# A minibinder against a Limisphaerales response regulatory domain

A helical phenylalanine, with a proline and another phenylalanine a turn further along, marks this site on a response regulatory domain-containing protein from Limisphaerales. All structures and outcomes here are computational predictions, untested by experiment.

Target, possibly one domain of the full protein: MAYELEFFSLTDKPALVAVSTLEWQARVLGVLDSMGYKIHVAQNHQDFINRFTQFMYQIVVIEELFDCTKPEENQALQFVQNLPMNMRRHAVIILLSDRFTTMSPMHAFAQSVHAVIASSEFNMLEPLFQRVINDNNLFLAPFRQASEQVAQSRSE

Starting binder, 85 residues: EDAKEKFEKDIEKLKEKGLLDEDDVLFYKVLIKSFYEKYGKEKLEQAYEFYKKAIEKFSKQGKKLTANSIFFLIMAIFIIEKSYV

The phenylalanine in question is the target's Phe139, which meets binder helices 2 and 4. Each round mutates the binder and is compared with the parent sequence, the best design up to that point.

## Helix 4 against His114 and Met85

Round 1 puts isoleucine in place of Met75 and phenylalanine in place of Glu81, and the predicted effect is negative. Methionine reaches the target's His114 and Phe139, whereas the shorter isoleucine keeps only Phe139. Binder position 81 loses its faint contact with the target's Pro105. Lost reach at 75 may matter, but either mutation could be responsible.

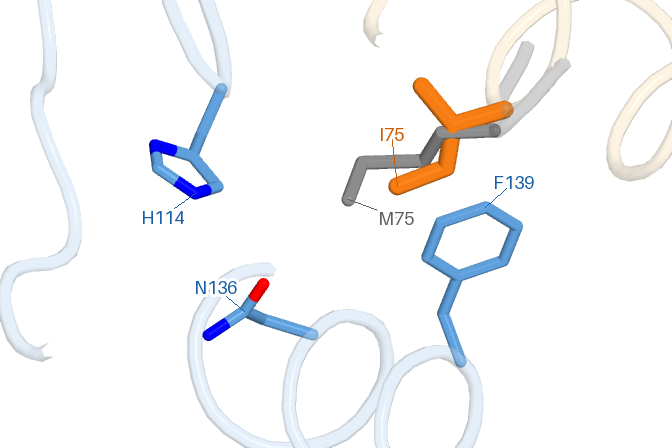
Isoleucine in place of Met75, with the old side chain gray, the new one orange, and target residues His114, Asn136 and Phe139 blue. Each close-up shows one of several predicted models, with close polar atoms joined by dashes; the text goes by what most predictions agree on, which may be fewer bonds.

Round 2 tries alanine in place of Phe72, with a negative predicted effect. The ring lies among the target's Met85, Arg88, Phe109, Ser112, Val113 and His114, while alanine touches only Phe109. New hydrogen bonds from the binder's Asn68 apparently do not make up for the lost packing in this parent.

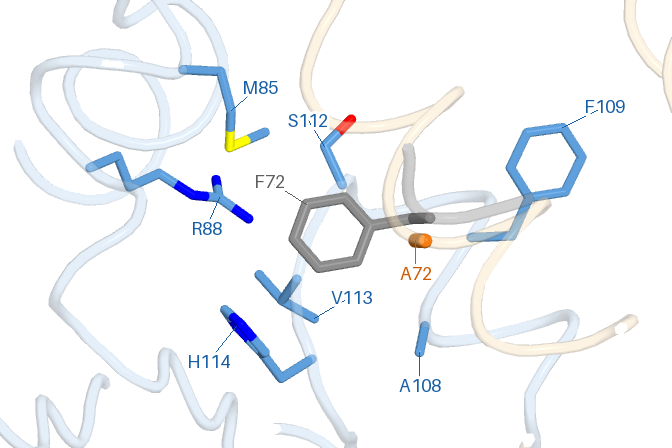
Alanine in place of Phe72, near target Met85, Arg88, Phe109 and His114.

Round 3 combines threonine in place of Asn68 with phenylalanine in place of Met75. The predicted effect is positive, and both enter the parent sequence. Threonine keeps the contact with the target's Met85 and the hydrogen bond to its Leu83 backbone, giving up the one to Gln81. Phe75 adds the target's Asp135 and Asn136 to His114 and Phe139. A flat ring may cover this surface better than methionine, though the credit cannot be divided.

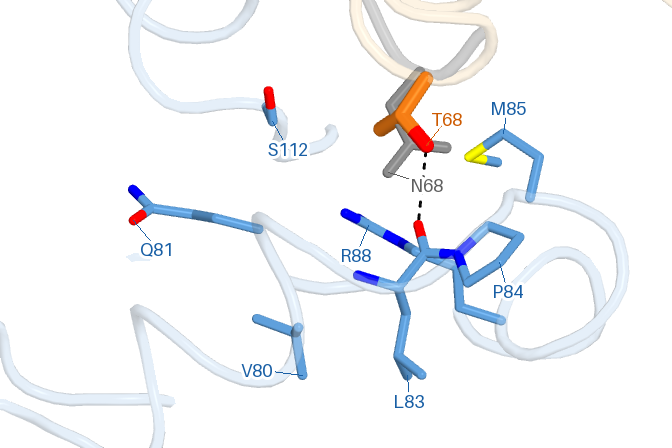
Threonine in place of Asn68, beside target Gln81, Leu83 and Met85.

## The Phe109 flank and the Asp135 edge

Round 4 brings leucine in place of both Phe50 and Phe58, and arginine in place of Leu73. The predicted effect is strongly negative. The helix 3 rings lean against the target's Met106 and Phe109, respectively, and neither leucine holds that contact. Arg73 still meets Phe109 and hydrogen-bonds to its backbone, but brings charge to a largely nonpolar patch. Any of these changes could be costly.

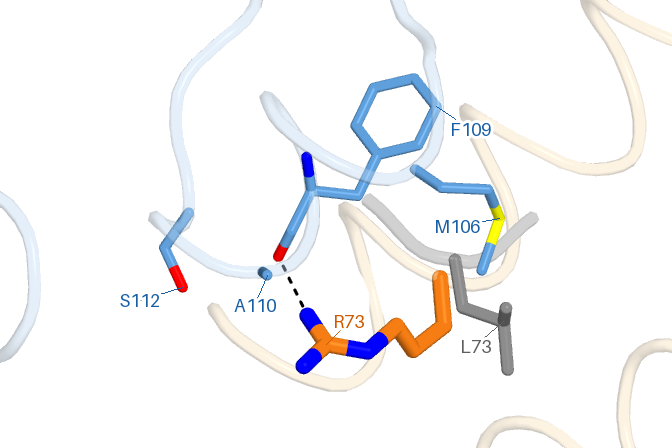
Arginine in place of Leu73, with target Met106, Phe109, Ala110 and Ser112.

For round 5, arginine in place of Lys82, the predicted effect is positive, and the mutation is carried forward. Lysine only grazes the target's Asp135 and Leu138. Arginine forms a salt bridge with the first and rests against the second. Since the charge is unchanged, the gain probably comes from its longer reach and broad guanidinium group.

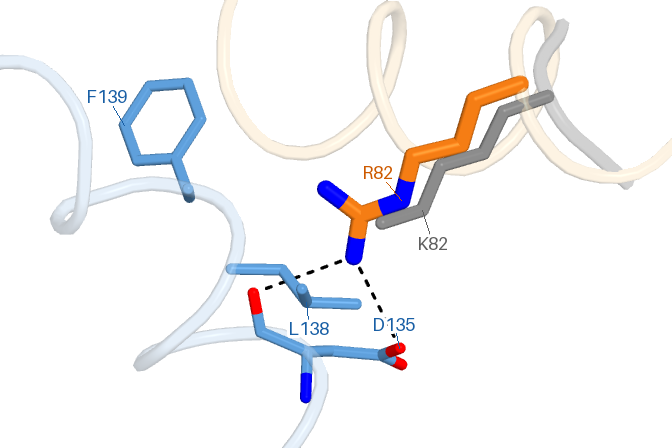
Arginine in place of Lys82, by target Asp135, Leu138 and Phe139.

Round 6 places isoleucine in place of Ala67 and glutamate in place of Arg82, for a large negative predicted effect. Glu82 loses both the salt bridge and the contact with the target's Leu138, and Ile67 loses alanine's slight touch on the target's Met85. Repulsion from the target's Asp135 is a plausible cause, although the isoleucine may contribute.

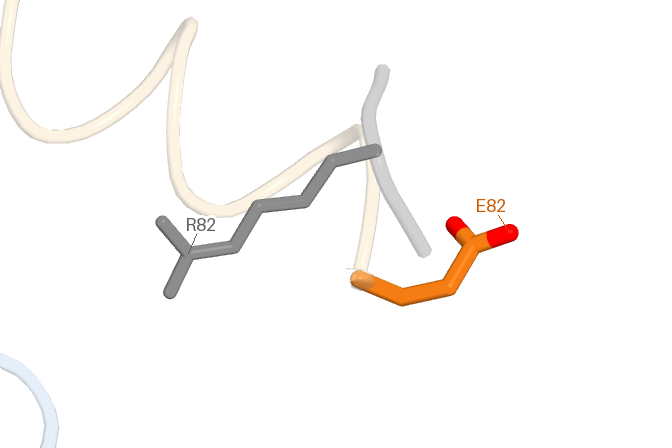
Glutamate in place of Arg82, with the old binder laid onto the new pose and no target residue near enough to draw.

With alanine in place of Phe50 and tryptophan in place of Phe75, round 7 has a strongly negative predicted effect. Alanine falls short of the target's Met106. Tryptophan retains the target's His114 and Phe139 but not Asp135 or Asn136, and the binder's Phe71 leaves the target's Leu140. The indole may be too bulky here, but losing Phe50 could also explain the result.

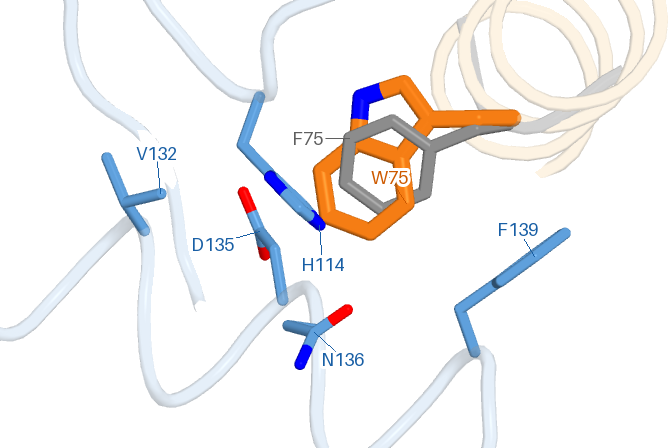
Tryptophan in place of Phe75, among target His114, Asp135, Asn136 and Phe139.

Round 8 tests valine in place of Leu73 alone, and the predicted effect is sharply negative. Both residues touch the target's Phe109, so the contacts do not explain the drop. Valine is shorter and less suited to helices, which may loosen the packing or weaken helix 4.

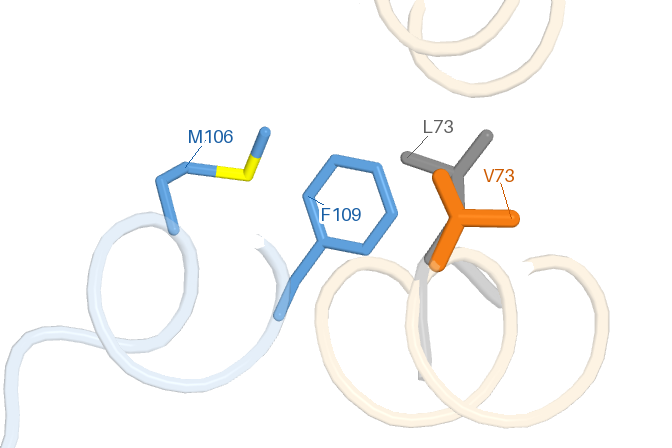
Valine in place of Leu73, facing target Met106 and Phe109.

## Helix 2 over Pro142

Round 9 introduces isoleucine in place of both Val30 and Leu31, and valine in place of Ile77. Together their predicted effect is positive, and all three join the parent sequence. Ile30 keeps the target's Pro142 and Ala146 and adds Phe143. Ile31 meets the target's Phe139 and Pro142 as leucine does, and position 77 stays off the interface. The extra carbon at 30 may fill this nonpolar surface better, but its share is not isolated.

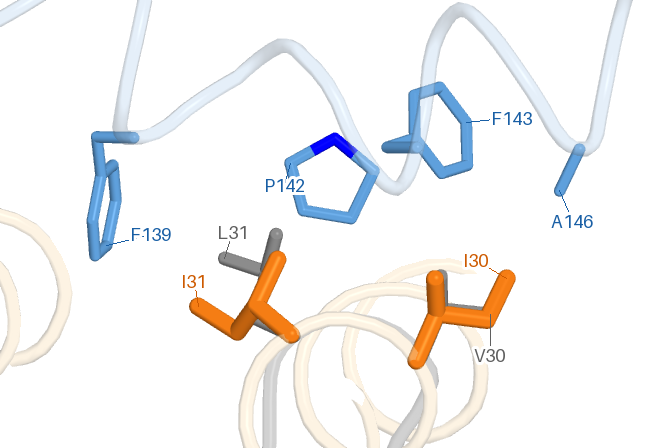
Isoleucine in place of Val30 and Leu31, against target Phe139, Pro142, Phe143 and Ala146.

## Around Met85, Arg88 and Arg89

Round 10 has leucine in place of both Phe50 and Phe71, and phenylalanine in place of Leu73. The predicted effect is large and negative. Leu50 again misses the target's Met106, and Leu71 keeps the target's Met85 and Phe139 but loses Leu140. Phe73 reaches Met106 as well as Phe109, while the binder's Phe72 slips off Met85. A ring at 73 seems not to replace those removed, and may itself crowd the interface.

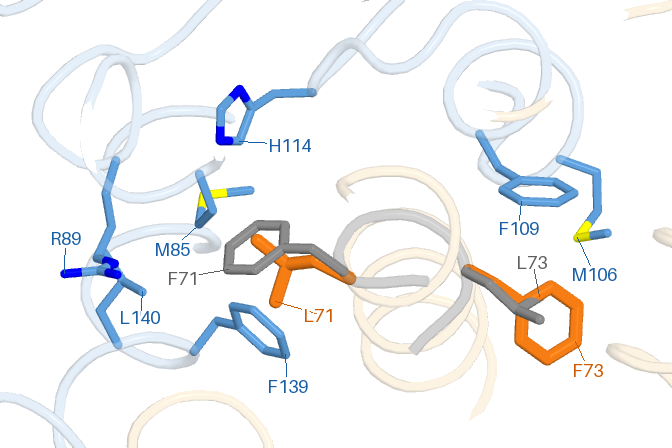
Leucine in place of Phe71 and phenylalanine in place of Leu73, with target Met85, Met106, Phe109, Phe139 and Leu140.

In round 11, phenylalanine in place of Ser34, isoleucine in place of Thr68 and threonine in place of Phe72 give a negative predicted effect. Position 34 still touches only the target's Pro142. Ile68 spreads over the target's Gln81, Leu83, Met85 and Arg88, but lacks the hydroxyl for a hydrogen bond to Leu83. Thr72 gives up the target's Met85, Arg88 and His114. Either loss might outweigh a new salt bridge between the binder's Asp24 and the target's Arg89.

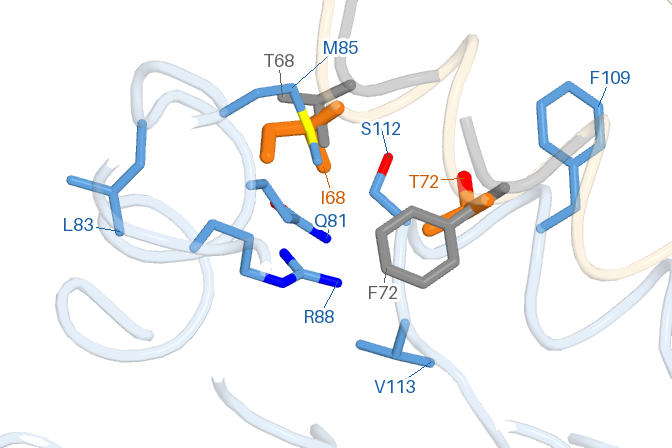
Threonine in place of Phe72 and isoleucine in place of Thr68, near target Leu83, Met85, Arg88 and Phe109.

Round 12 uses leucine in place of Lys4 and glutamate in place of Asp23. The predicted effect is neutral, so the parent sequence stands. Position 4 remains away from the target, while the longer glutamate gains a salt bridge with the target's Arg89. Such a pair may be worth little if water competes for both charges.

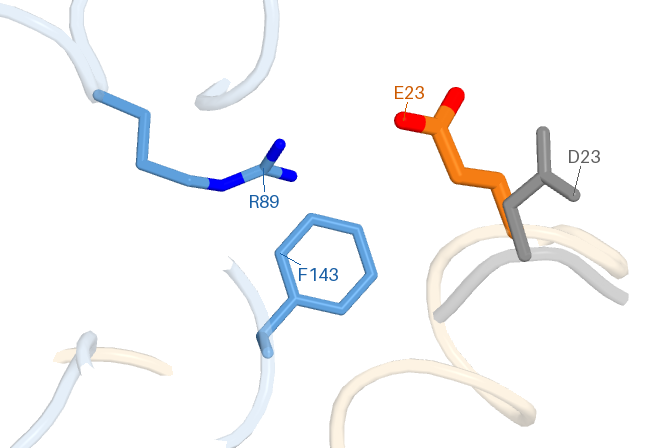
Glutamate in place of Asp23, with target Arg89 and Phe143.

Round 13 pairs proline in place of Ala67 with alanine in place of Phe72, and the predicted effect is negligible; neither is kept. Proline brushes the target's Leu83 and Met85, and Ala72 retains only its Phe109 and Ser112. The binder's Thr68 shifts its hydrogen bond to the target's Gln81 backbone, and its Asp24 and Phe27 engage the target's Arg89. Unlike in round 2, removing the ring is tolerated, perhaps because the proline or the improved parent compensates.

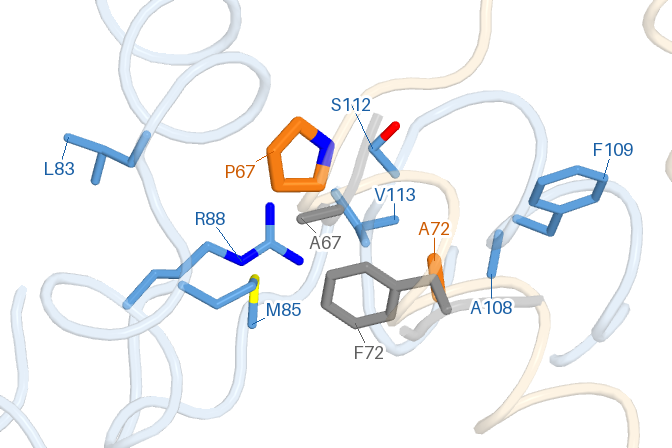
Alanine in place of Phe72 and proline in place of Ala67, beside target Leu83, Met85, Phe109 and Ser112.

Alanine in place of Ser69 and tyrosine in place of Phe71 make up round 14, whose neutral predicted effect leaves the parent sequence unchanged. Position 69 only skims the target's Phe109 either way. Tyrosine holds the target's Met85 and Phe139 but loses Leu140, suggesting that this last contact is dispensable.

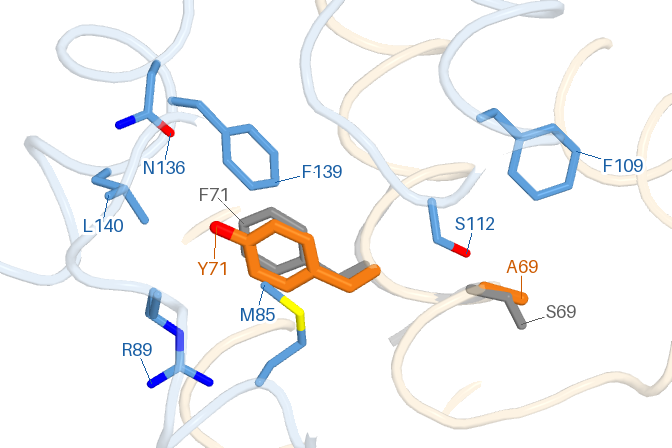
Tyrosine in place of Phe71 and alanine in place of Ser69, with target Met85, Phe109, Phe139 and Leu140.

Round 15 sets tyrosine in place of Phe72 and leucine in place of Ile79. The predicted effect is essentially nil, and neither is adopted. Tyrosine preserves the ring's contacts and hydrogen-bonds to the target's Arg88 and His114, while Leu79 adds the target's Pro105 to Asp135. The new bonds may merely repay the cost of stripping water from the hydroxyl.

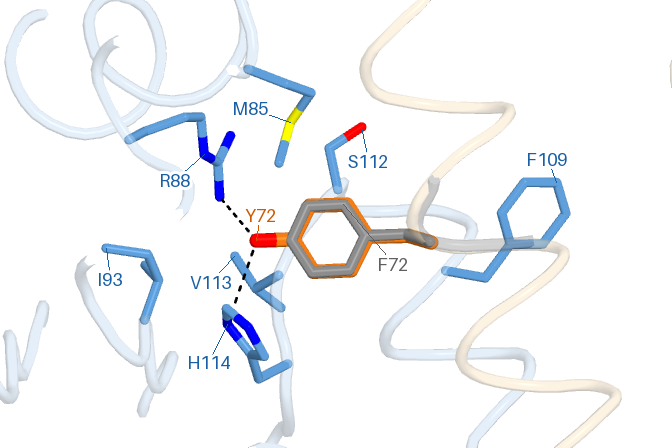
Tyrosine in place of Phe72, among target Met85, Arg88, Phe109 and His114.

## The whole interface

The best design is the one from round 9. It is predicted to be far better than the start, with a confidently modelled interface, and carries Ile30, Ile31, Thr68, Phe75, Val77 and Arg82.

Final binder: EDAKEKFEKDIEKLKEKGLLDEDDVLFYKIIIKSFYEKYGKEKLEQAYEFYKKAIEKFSKQGKKLTATSIFFLIFAVFIIERSYV

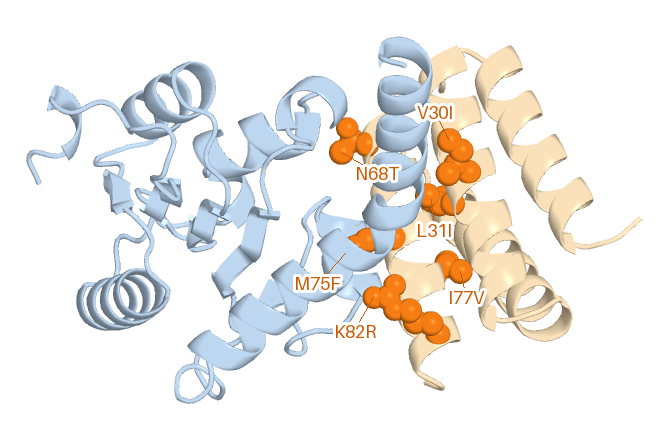
The final complex, with the target pale blue, the binder pale orange and the side chains that differ from the start as orange spheres.

The predictions favor a broad nonpolar face around the target's Phe139, built from the binder's Phe27, Ile31, Ile74, Phe75, Phe78 and a ring at 71, with Ile30 extending it to the target's Pro142 and Phe143. Against the target's Met106 and Phe109, they favor Leu73 and the rings of Phe50 and Phe58, although those rings are only ever changed alongside other residues. Position 72 suits phenylalanine or tyrosine, but the need for a ring depends on context. The favored polar anchors are Arg82, paired with the target's Asp135, and a hydrogen-bond donor at 68 facing its backbone.

The predictions argue most clearly against valine at 73. From combined mutations, they also disfavor arginine or phenylalanine at 73, smaller residues at 50, isoleucine or tryptophan at 75, and an acid at 82. Added polar contacts with the target's Arg88, Arg89 or His114 bring no evident predicted gain.